A helical minibinder against a Peptostreptococcus nucleotidase

A lone histidine, set in a loop among lysines, leucines and acidic residues, marks this site on a Peptostreptococcus nucleotidase. All structures and binding changes here were computed from modelled interfaces, and none was measured.

Target: MNQIKCVCIDIDGTLTDPYFFIPILNEITGKNLTKDDYTSINWLDTYGPDYSEMYKTFDDEYSYVYKTSTIVEGAKNVIENLKARGIEIHYVTARSKSIHDITAQWIADQGLDPNRVHSLGGNHGKVEAAKELGCDVFIEDDPNNAKNLAEAGYKVILMDTNYNKGVSGNNITRVNGWDQVKDIIIN

Starting binder: NPAMEARARALQARVDSLDAQMGAVNKQMDVKGPDHPELKAQWKGLNSEYIDTQAELVFLRRKMAAQ

A model of the two together, with the target as the first chain:
Amino acid sequence: MNQIKCVCIDIDGTLTDPYFFIPILNEITGKNLTKDDYTSINWLDTYGPDYSEMYKTFDDEYSYVYKTSTIVEGAKNVIENLKARGIEIHYVTARSKSIHDITAQWIADQGLDPNRVHSLGGNHGKVEAAKELGCDVFIEDDPNNAKNLAEAGYKVILMDTNYNKGVSGNNITRVNGWDQVKDIIIN
Amino acid sequence: NPAMEARARALQARVDSLDAQMGAVNKQMDVKGPDHPELKAQWKGLNSEYIDTQAELVFLRRKMAAQ
Repeated sequence: MNQIKCVCIDIDGTLTDPYFFIPILNEITGKNLTKDDYTSINWLDTYGPDYSEMYKTFDDEYSYVYKTSTIVEGAKNVIENLKARGIEIHYVTARSKSIHDITAQWIADQGLDPNRVHSLGGNHGKVEAAKELGCDVFIEDDPNNAKNLAEAGYKVILMDTNYNKGVSGNNITRVNGWDQVKDIIIN
Repeated sequence: NPAMEARARALQARVDSLDAQMGAVNKQMDVKGPDHPELKAQWKGLNSEYIDTQAELVFLRRKMAAQ
């Protein structure tokens, strides 16, 4: 019987509303996309390549947007329950180290531990981070990260979104909310 | 079209390589700090190339789908 001792949690689209960028991206691009239009996590697919220079400088010009992100309902309560059971929690994000202080402050503002934030500056490092941290379960929304983690042998809880509908696998469990996350990890 | 398919595979391999290089620069920041100016500039240059390569790949895939 395998005991879960360590859970790794993605931030964007897992702890935060997966569609929280839509209002600012609509404002910048002049488009009127809705969550129904948000069928790729890649802004080059969703909003197109005409705004590529903005994508490159987004963290420099629009880093304040990360401060306004909304934590997903139930996430904090589930995390607190897992911690109370002695489970180690890590927040593992593709966000750049250059905005790490913003990310850590947002985590602290939610009442979560900012010292557990790992800013990777890319998606490639998630498998390595899972290994280094001793991850038993990784909670993700990104379809490519979920596939890569599962292929590396990690159990993945995948948050259901409009941009990851085609993802499945032996080590991937799709959920609709944080209540289901608790049930999988504790039971 | 075999030539377009080969180009798409090459572009995807380059995207994956750039992502890995960005992660490697990020790990160097664990030693030298996240605001180290040379590493920060290196990461930004890689990110710019990453986005440009992805844009080329998106365009190529749409062109392939139209055939």

In the 67-residue starting design, helix 1 ran past target K97 and H124, while helix 2 lay against target L44 and K56. Each trial altered the current lead, the best design so far.

In trial 1, the interaction made by the M29L and E38A variant was predicted to keep about the strength of the current lead, which stayed in place. Leucine in helix 1 rested against target K97 as methionine had, suggesting that either nonpolar chain suited the lysine's hydrocarbon stem. Position 38 in helix 2 had no lasting contact either way.

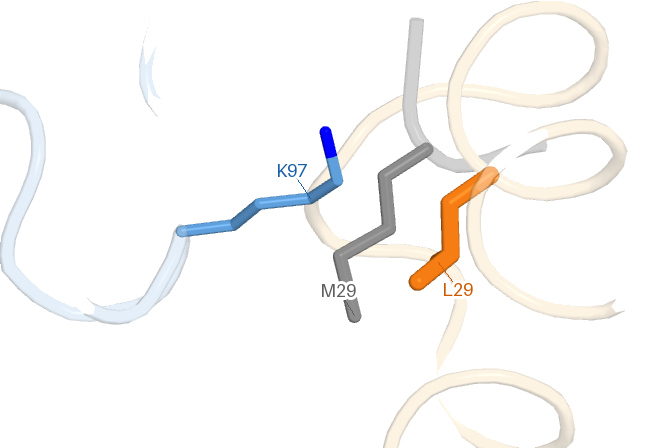
M29L beside target K97, with the old side chain gray, the new one orange and target residues blue. Here and below, any dashes link polar atoms that lie close in one sampled model; the text follows the consensus of the predictions, so the two can differ.

In trial 2, the computed outcome of I51A and A55G was a large loss of binding, and both were dropped. In helix 2, I51 had nestled against target S52, Y55 and K56, while A55 grazed L44, P49 and S52. The variant could not be placed reliably, perhaps because it lost nonpolar bulk and glycine weakens helices.

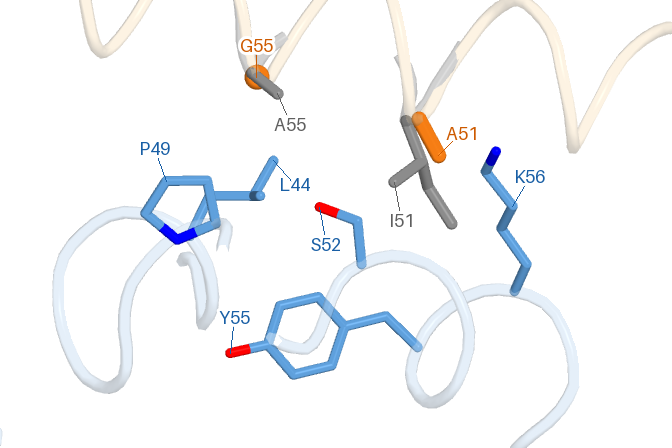
I51A and A55G, laid onto the earlier pose, near target L44, P49, S52, Y55 and K56.

Grafting Q54R and V58I onto the current lead in trial 3 greatly loosened its predicted grip, so neither was kept. Both original helix 2 residues had leaned on target L44. Larger side chains may have crowded that leucine, but the new pose was too uncertain to tell.

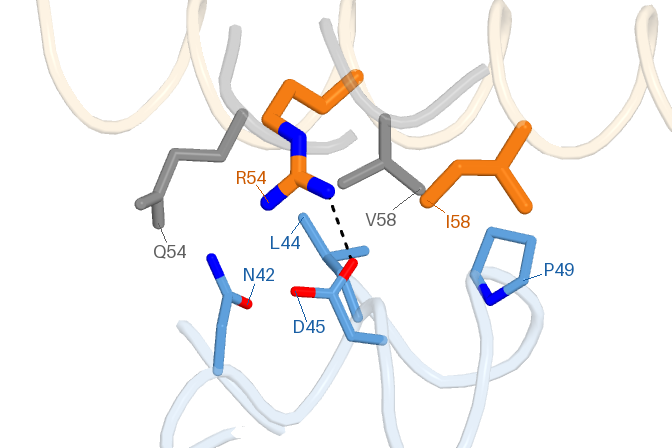
Q54R and V58I near target N42, L44, D45 and P49.

For trial 4, calculations indicated that D19Y and W43H strongly disfavored complex formation, and they were discarded. In helix 1, tyrosine lay against target H124 but lost the aspartate's hydrogen bonds to the N123 and H124 backbone. In helix 2, H43 gave up target S96, kept the G121 backbone bond and bonded to H124. Salt bridges from binder K27 to target E132 and binder D30 to target K97 also vanished, so the damage may have spread along helix 1.

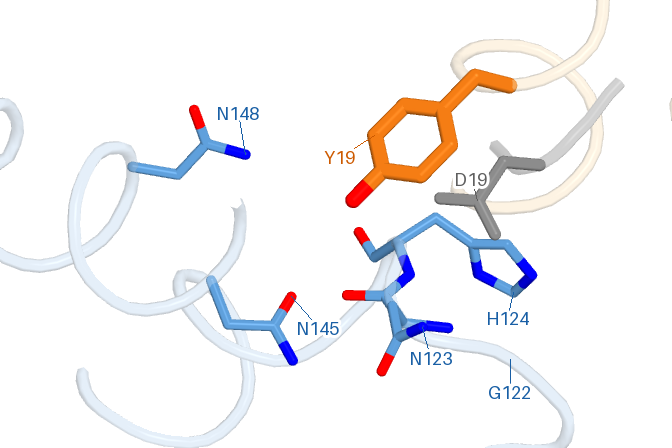
D19Y among target G122, N123, H124, N145 and N148.

In trial 5, S48W and D52Y sharply lowered predicted affinity and were not kept. These helix 2 positions had held target K56 through a hydrogen bond and a salt bridge, respectively. Tryptophan instead pressed against target L44, S52 and K56, and tyrosine only brushed L44. The pose shifted, pulling binder I51 off target S52 and Y55, which suggested that the rings fitted poorly here.

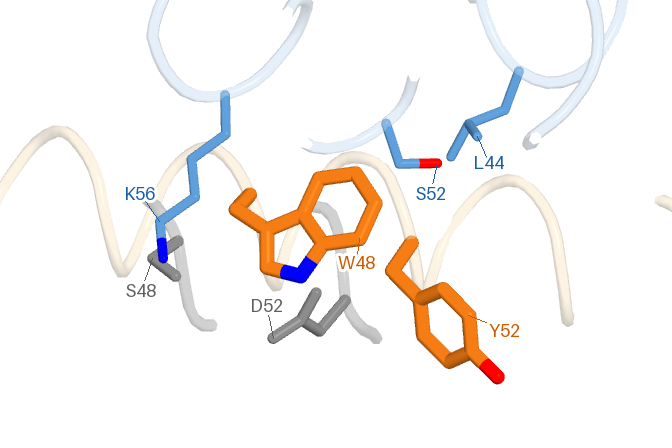
S48W and D52Y near target L44, S52 and K56.

With D19H and D30S in trial 6, the design was predicted to bind far worse than the current lead, which stood. No dependable pose emerged. Helix 1 had lost the carboxylates that bonded to the target backbone at N123 and H124 and paired with K97, and either loss could have mattered.

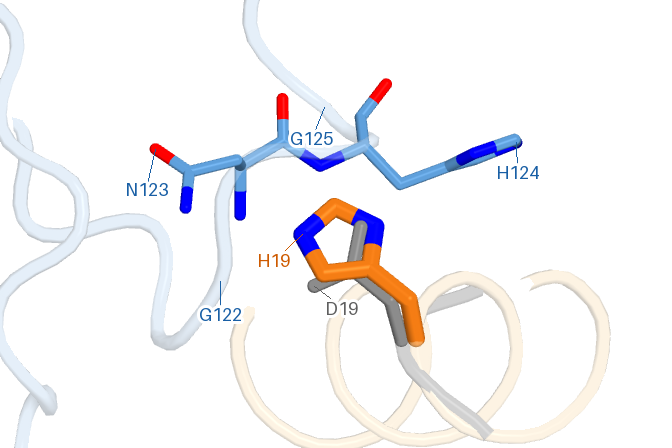
D19H, laid onto the earlier pose, near target G122, N123, H124 and G125.

In trial 7, the modelled interaction of the A20D and I51Y variant lost strength against the current lead, and the pair was dropped. Aspartate in helix 1 gave up alanine's contact with target H124. Tyrosine in helix 2 still reached target Y55 and K56 but no longer S52, so a flat ring may have filled that spot less well than isoleucine.

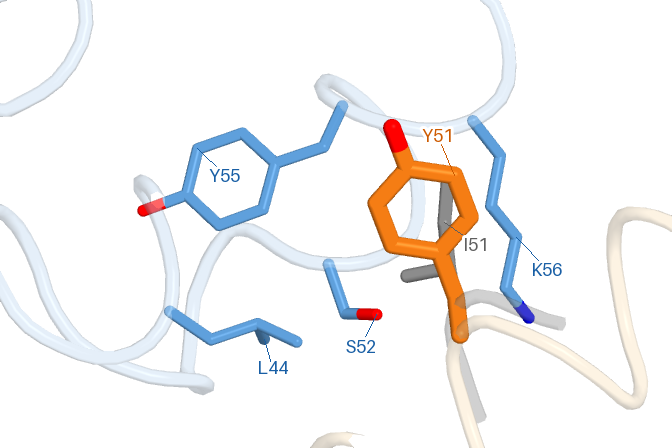
I51Y near target L44, S52, Y55 and K56.

The predicted outcome of D16Q and R62Y in trial 8 was no real change in binding, and the current lead stayed. Position 16 in helix 1 made no regular contact before or after. In helix 2, tyrosine lost the arginine's hydrogen bond to the target D45 backbone, apparently at little cost.

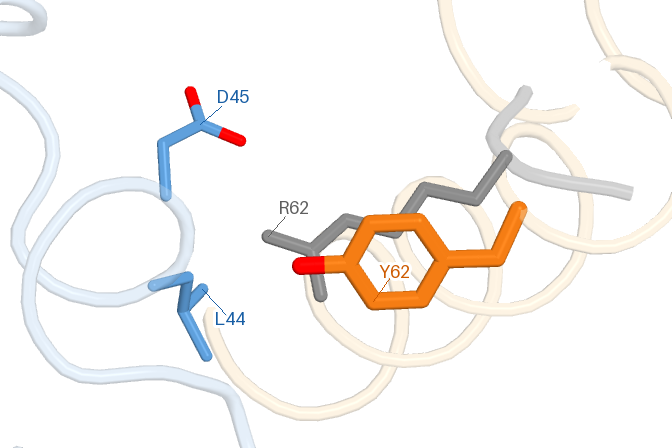
R62Y near target L44 and D45.

Adding A20L and D30Q to helix 1 in trial 9 loosened the modelled grip, and neither was carried forward. Leucine touched target H124 as alanine had. Neutral glutamine only skimmed target K97, where aspartate had formed a salt bridge. The missing charge was a plausible cause, though the extra bulk at 20 could also have counted.

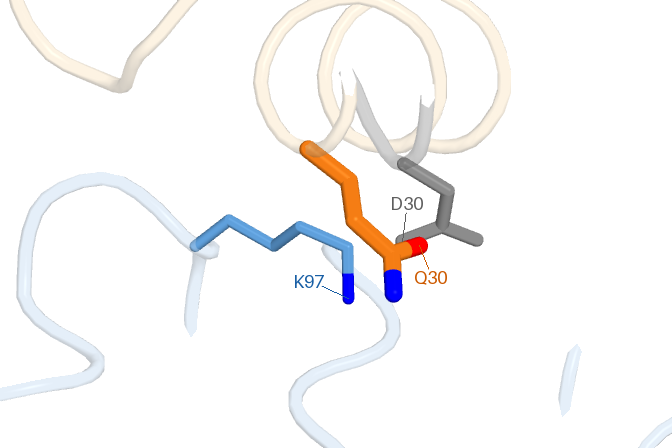
D30Q beside target K97.

In trial 10, calculations indicated that M29Q and I51T strongly disfavored the complex, so both were set aside. Polar groups replaced the nonpolar chains that had met target K97 from helix 1 and S52, Y55 and K56 from helix 2. Burying such groups without partners is costly, but there was no trustworthy pose to confirm that explanation.

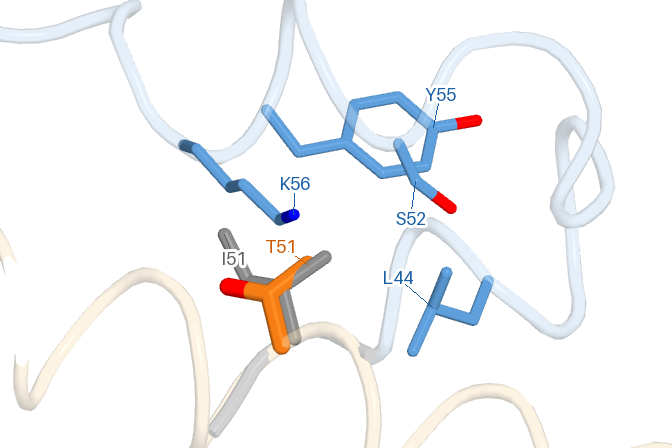
I51T near target L44, S52, Y55 and K56.

In trial 11, G23N and K27R left predicted affinity about the same and were not adopted. In helix 1, asparagine swapped glycine's faint contact with target L120 and G121 for faint contact with H124 and G125. Arginine kept the positive charge and the salt bridge to target E132, although the one to E128 was lost.

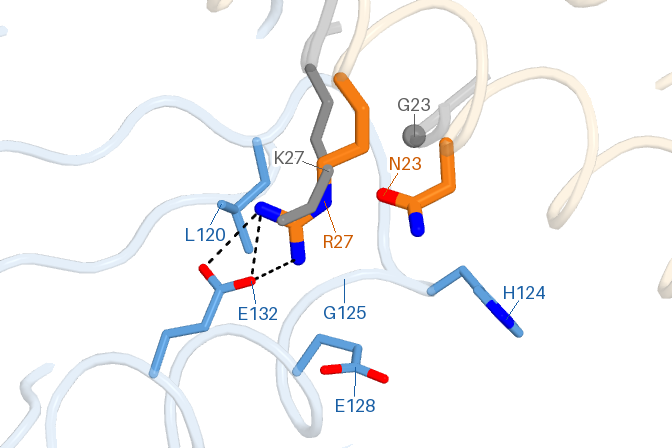
K27R and G23N near target L120, H124, G125, E128 and E132.

With I51V and D52Q in trial 12, predicted binding fell far below that of the current lead, which was retained. The model found no convincing pose. In helix 2, valine shortened the chain facing target S52, Y55 and K56. Glutamine removed a like charge near target E53, but also the charge that had paired with K56.

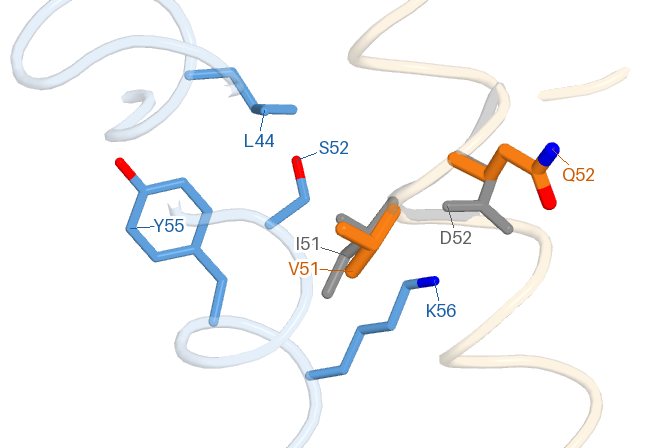
I51V and D52Q, laid onto the earlier pose, near target L44, S52, Y55 and K56.

In trial 13, the modelled interaction of the G23H and P34D variant gained strength, making it the current lead. Where glycine in helix 1 had hardly reached the target, histidine settled against L120 and G125 and hydrogen bonded to E128 and the L120 backbone. Its polar ring seemed to fill a gap. In the binder's loop, D34 lost proline's contact with target K97. The two changes were not tested separately.

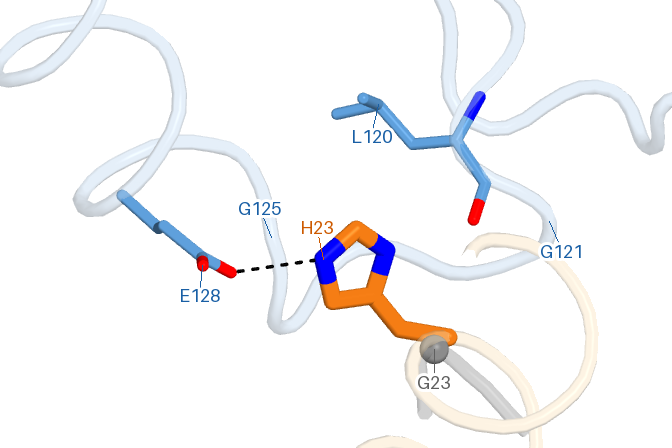
G23H among target L120, G121, G125 and E128.

The computed outcome of D19E and D52L in trial 14 was a large loss of binding, and both were rejected. The pose was unresolved. In helix 1, glutamate kept the charge but may have been too long for the aspartate's fit against target G122, N123 and H124. In helix 2, leucine could not form a salt bridge with target K56.

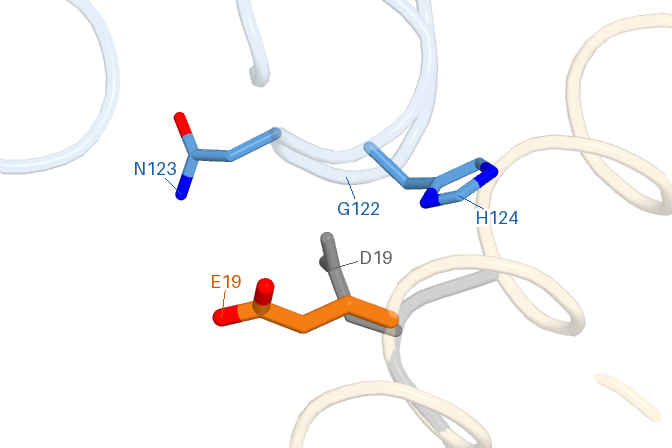
D19E, laid onto the earlier pose, near target G122, N123 and H124.

Introducing H23G and N26Q into helix 1 in trial 15 loosened the predicted grip, so the current lead stood. Glycine gave up the histidine's contacts. Glutamine still touched target K97, L120 and G121, but lost asparagine's hydrogen bonds to the K97, S119 and L120 backbone, perhaps because its amide sat too far out.

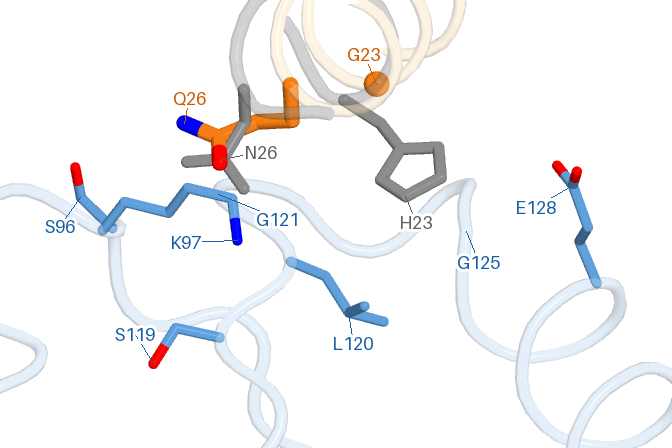
N26Q and H23G near target S96, K97, S119, L120, G121, G125 and E128.

For trial 16, calculations indicated that E38A and F59R, both in helix 2, favored complex formation, and this variant became the current lead. Position 38 again had no lasting contact. Phenylalanine had simply rested on target P49, whereas arginine kept that contact, bonded to the P49 backbone and formed a salt bridge with D50. That pairing could explain the gain, although F59R was never tried alone and the contacts of binder D19 also rearranged.

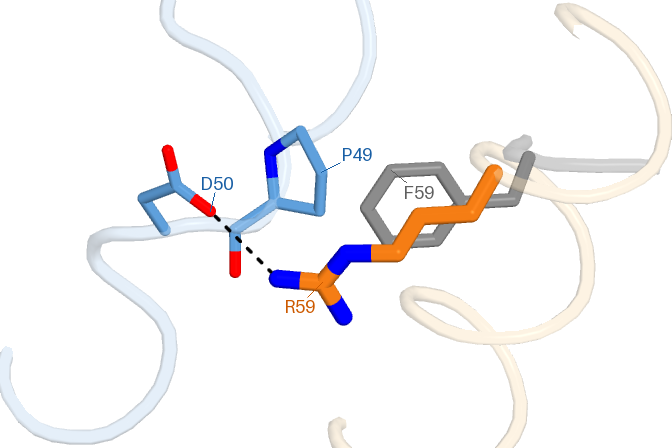
F59R beside target P49 and D50.

In trial 17, N47H and R62M in helix 2 kept predicted affinity roughly level and were not taken up. Histidine lay against target K56, which asparagine had only grazed. Methionine lost the bond to the target D45 backbone, again suggesting that this bond was dispensable.

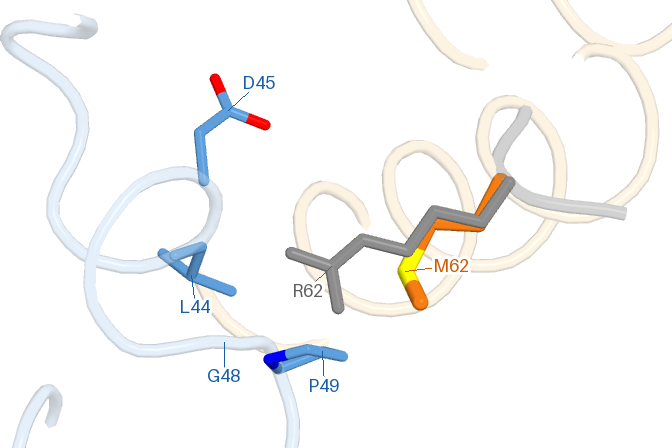
R62M near target L44, D45, G48 and P49.

The best design overall came from trial 16 and carried G23H, P34D, E38A and F59R. It was predicted to bind far better than the start, with a confidently modelled interface.

Final binder: NPAMEARARALQARVDSLDAQMHAVNKQMDVKGDDHPALKAQWKGLNSEYIDTQAELVRLRRKMAAQ

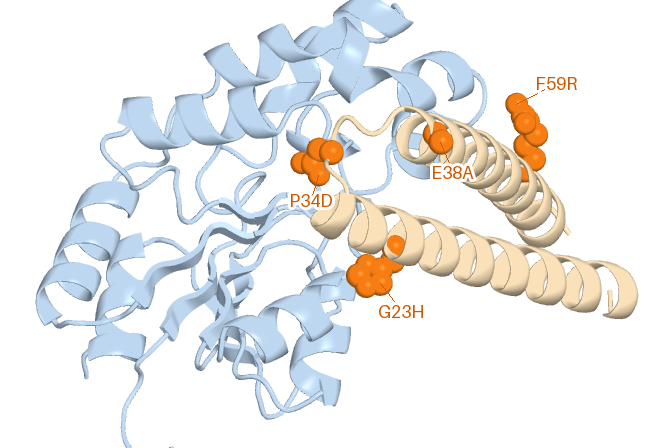
The whole final complex, with the target pale blue, the binder pale orange and side chains that differ from the start as orange spheres.

Because changes came in pairs, preferences at single positions remain inferences. On binder helix 1, the predictions favored aspartate at 19 beside target H124, histidine at 23 reaching E128, and asparagine at 26 bonding to the backbone around L120. They also favored a positive charge at 27 for target E128 and E132, and a nonpolar chain at 29 with aspartate at 30 for K97.

On binder helix 2, they favored isoleucine at 51 against target S52, Y55 and K56, with serine at 48 and aspartate at 52 holding K56. Glutamine, alanine and valine at 54, 55 and 58 covered target L44 and P49, and arginine at 59 met D50. Binder positions 16, 38 and 62 appeared tolerant. The predictions argued against replacing D19, I51 or D52, removing the charge at 30, or adding bulk at 48, 54 and 58, since every variant that did so fared worse.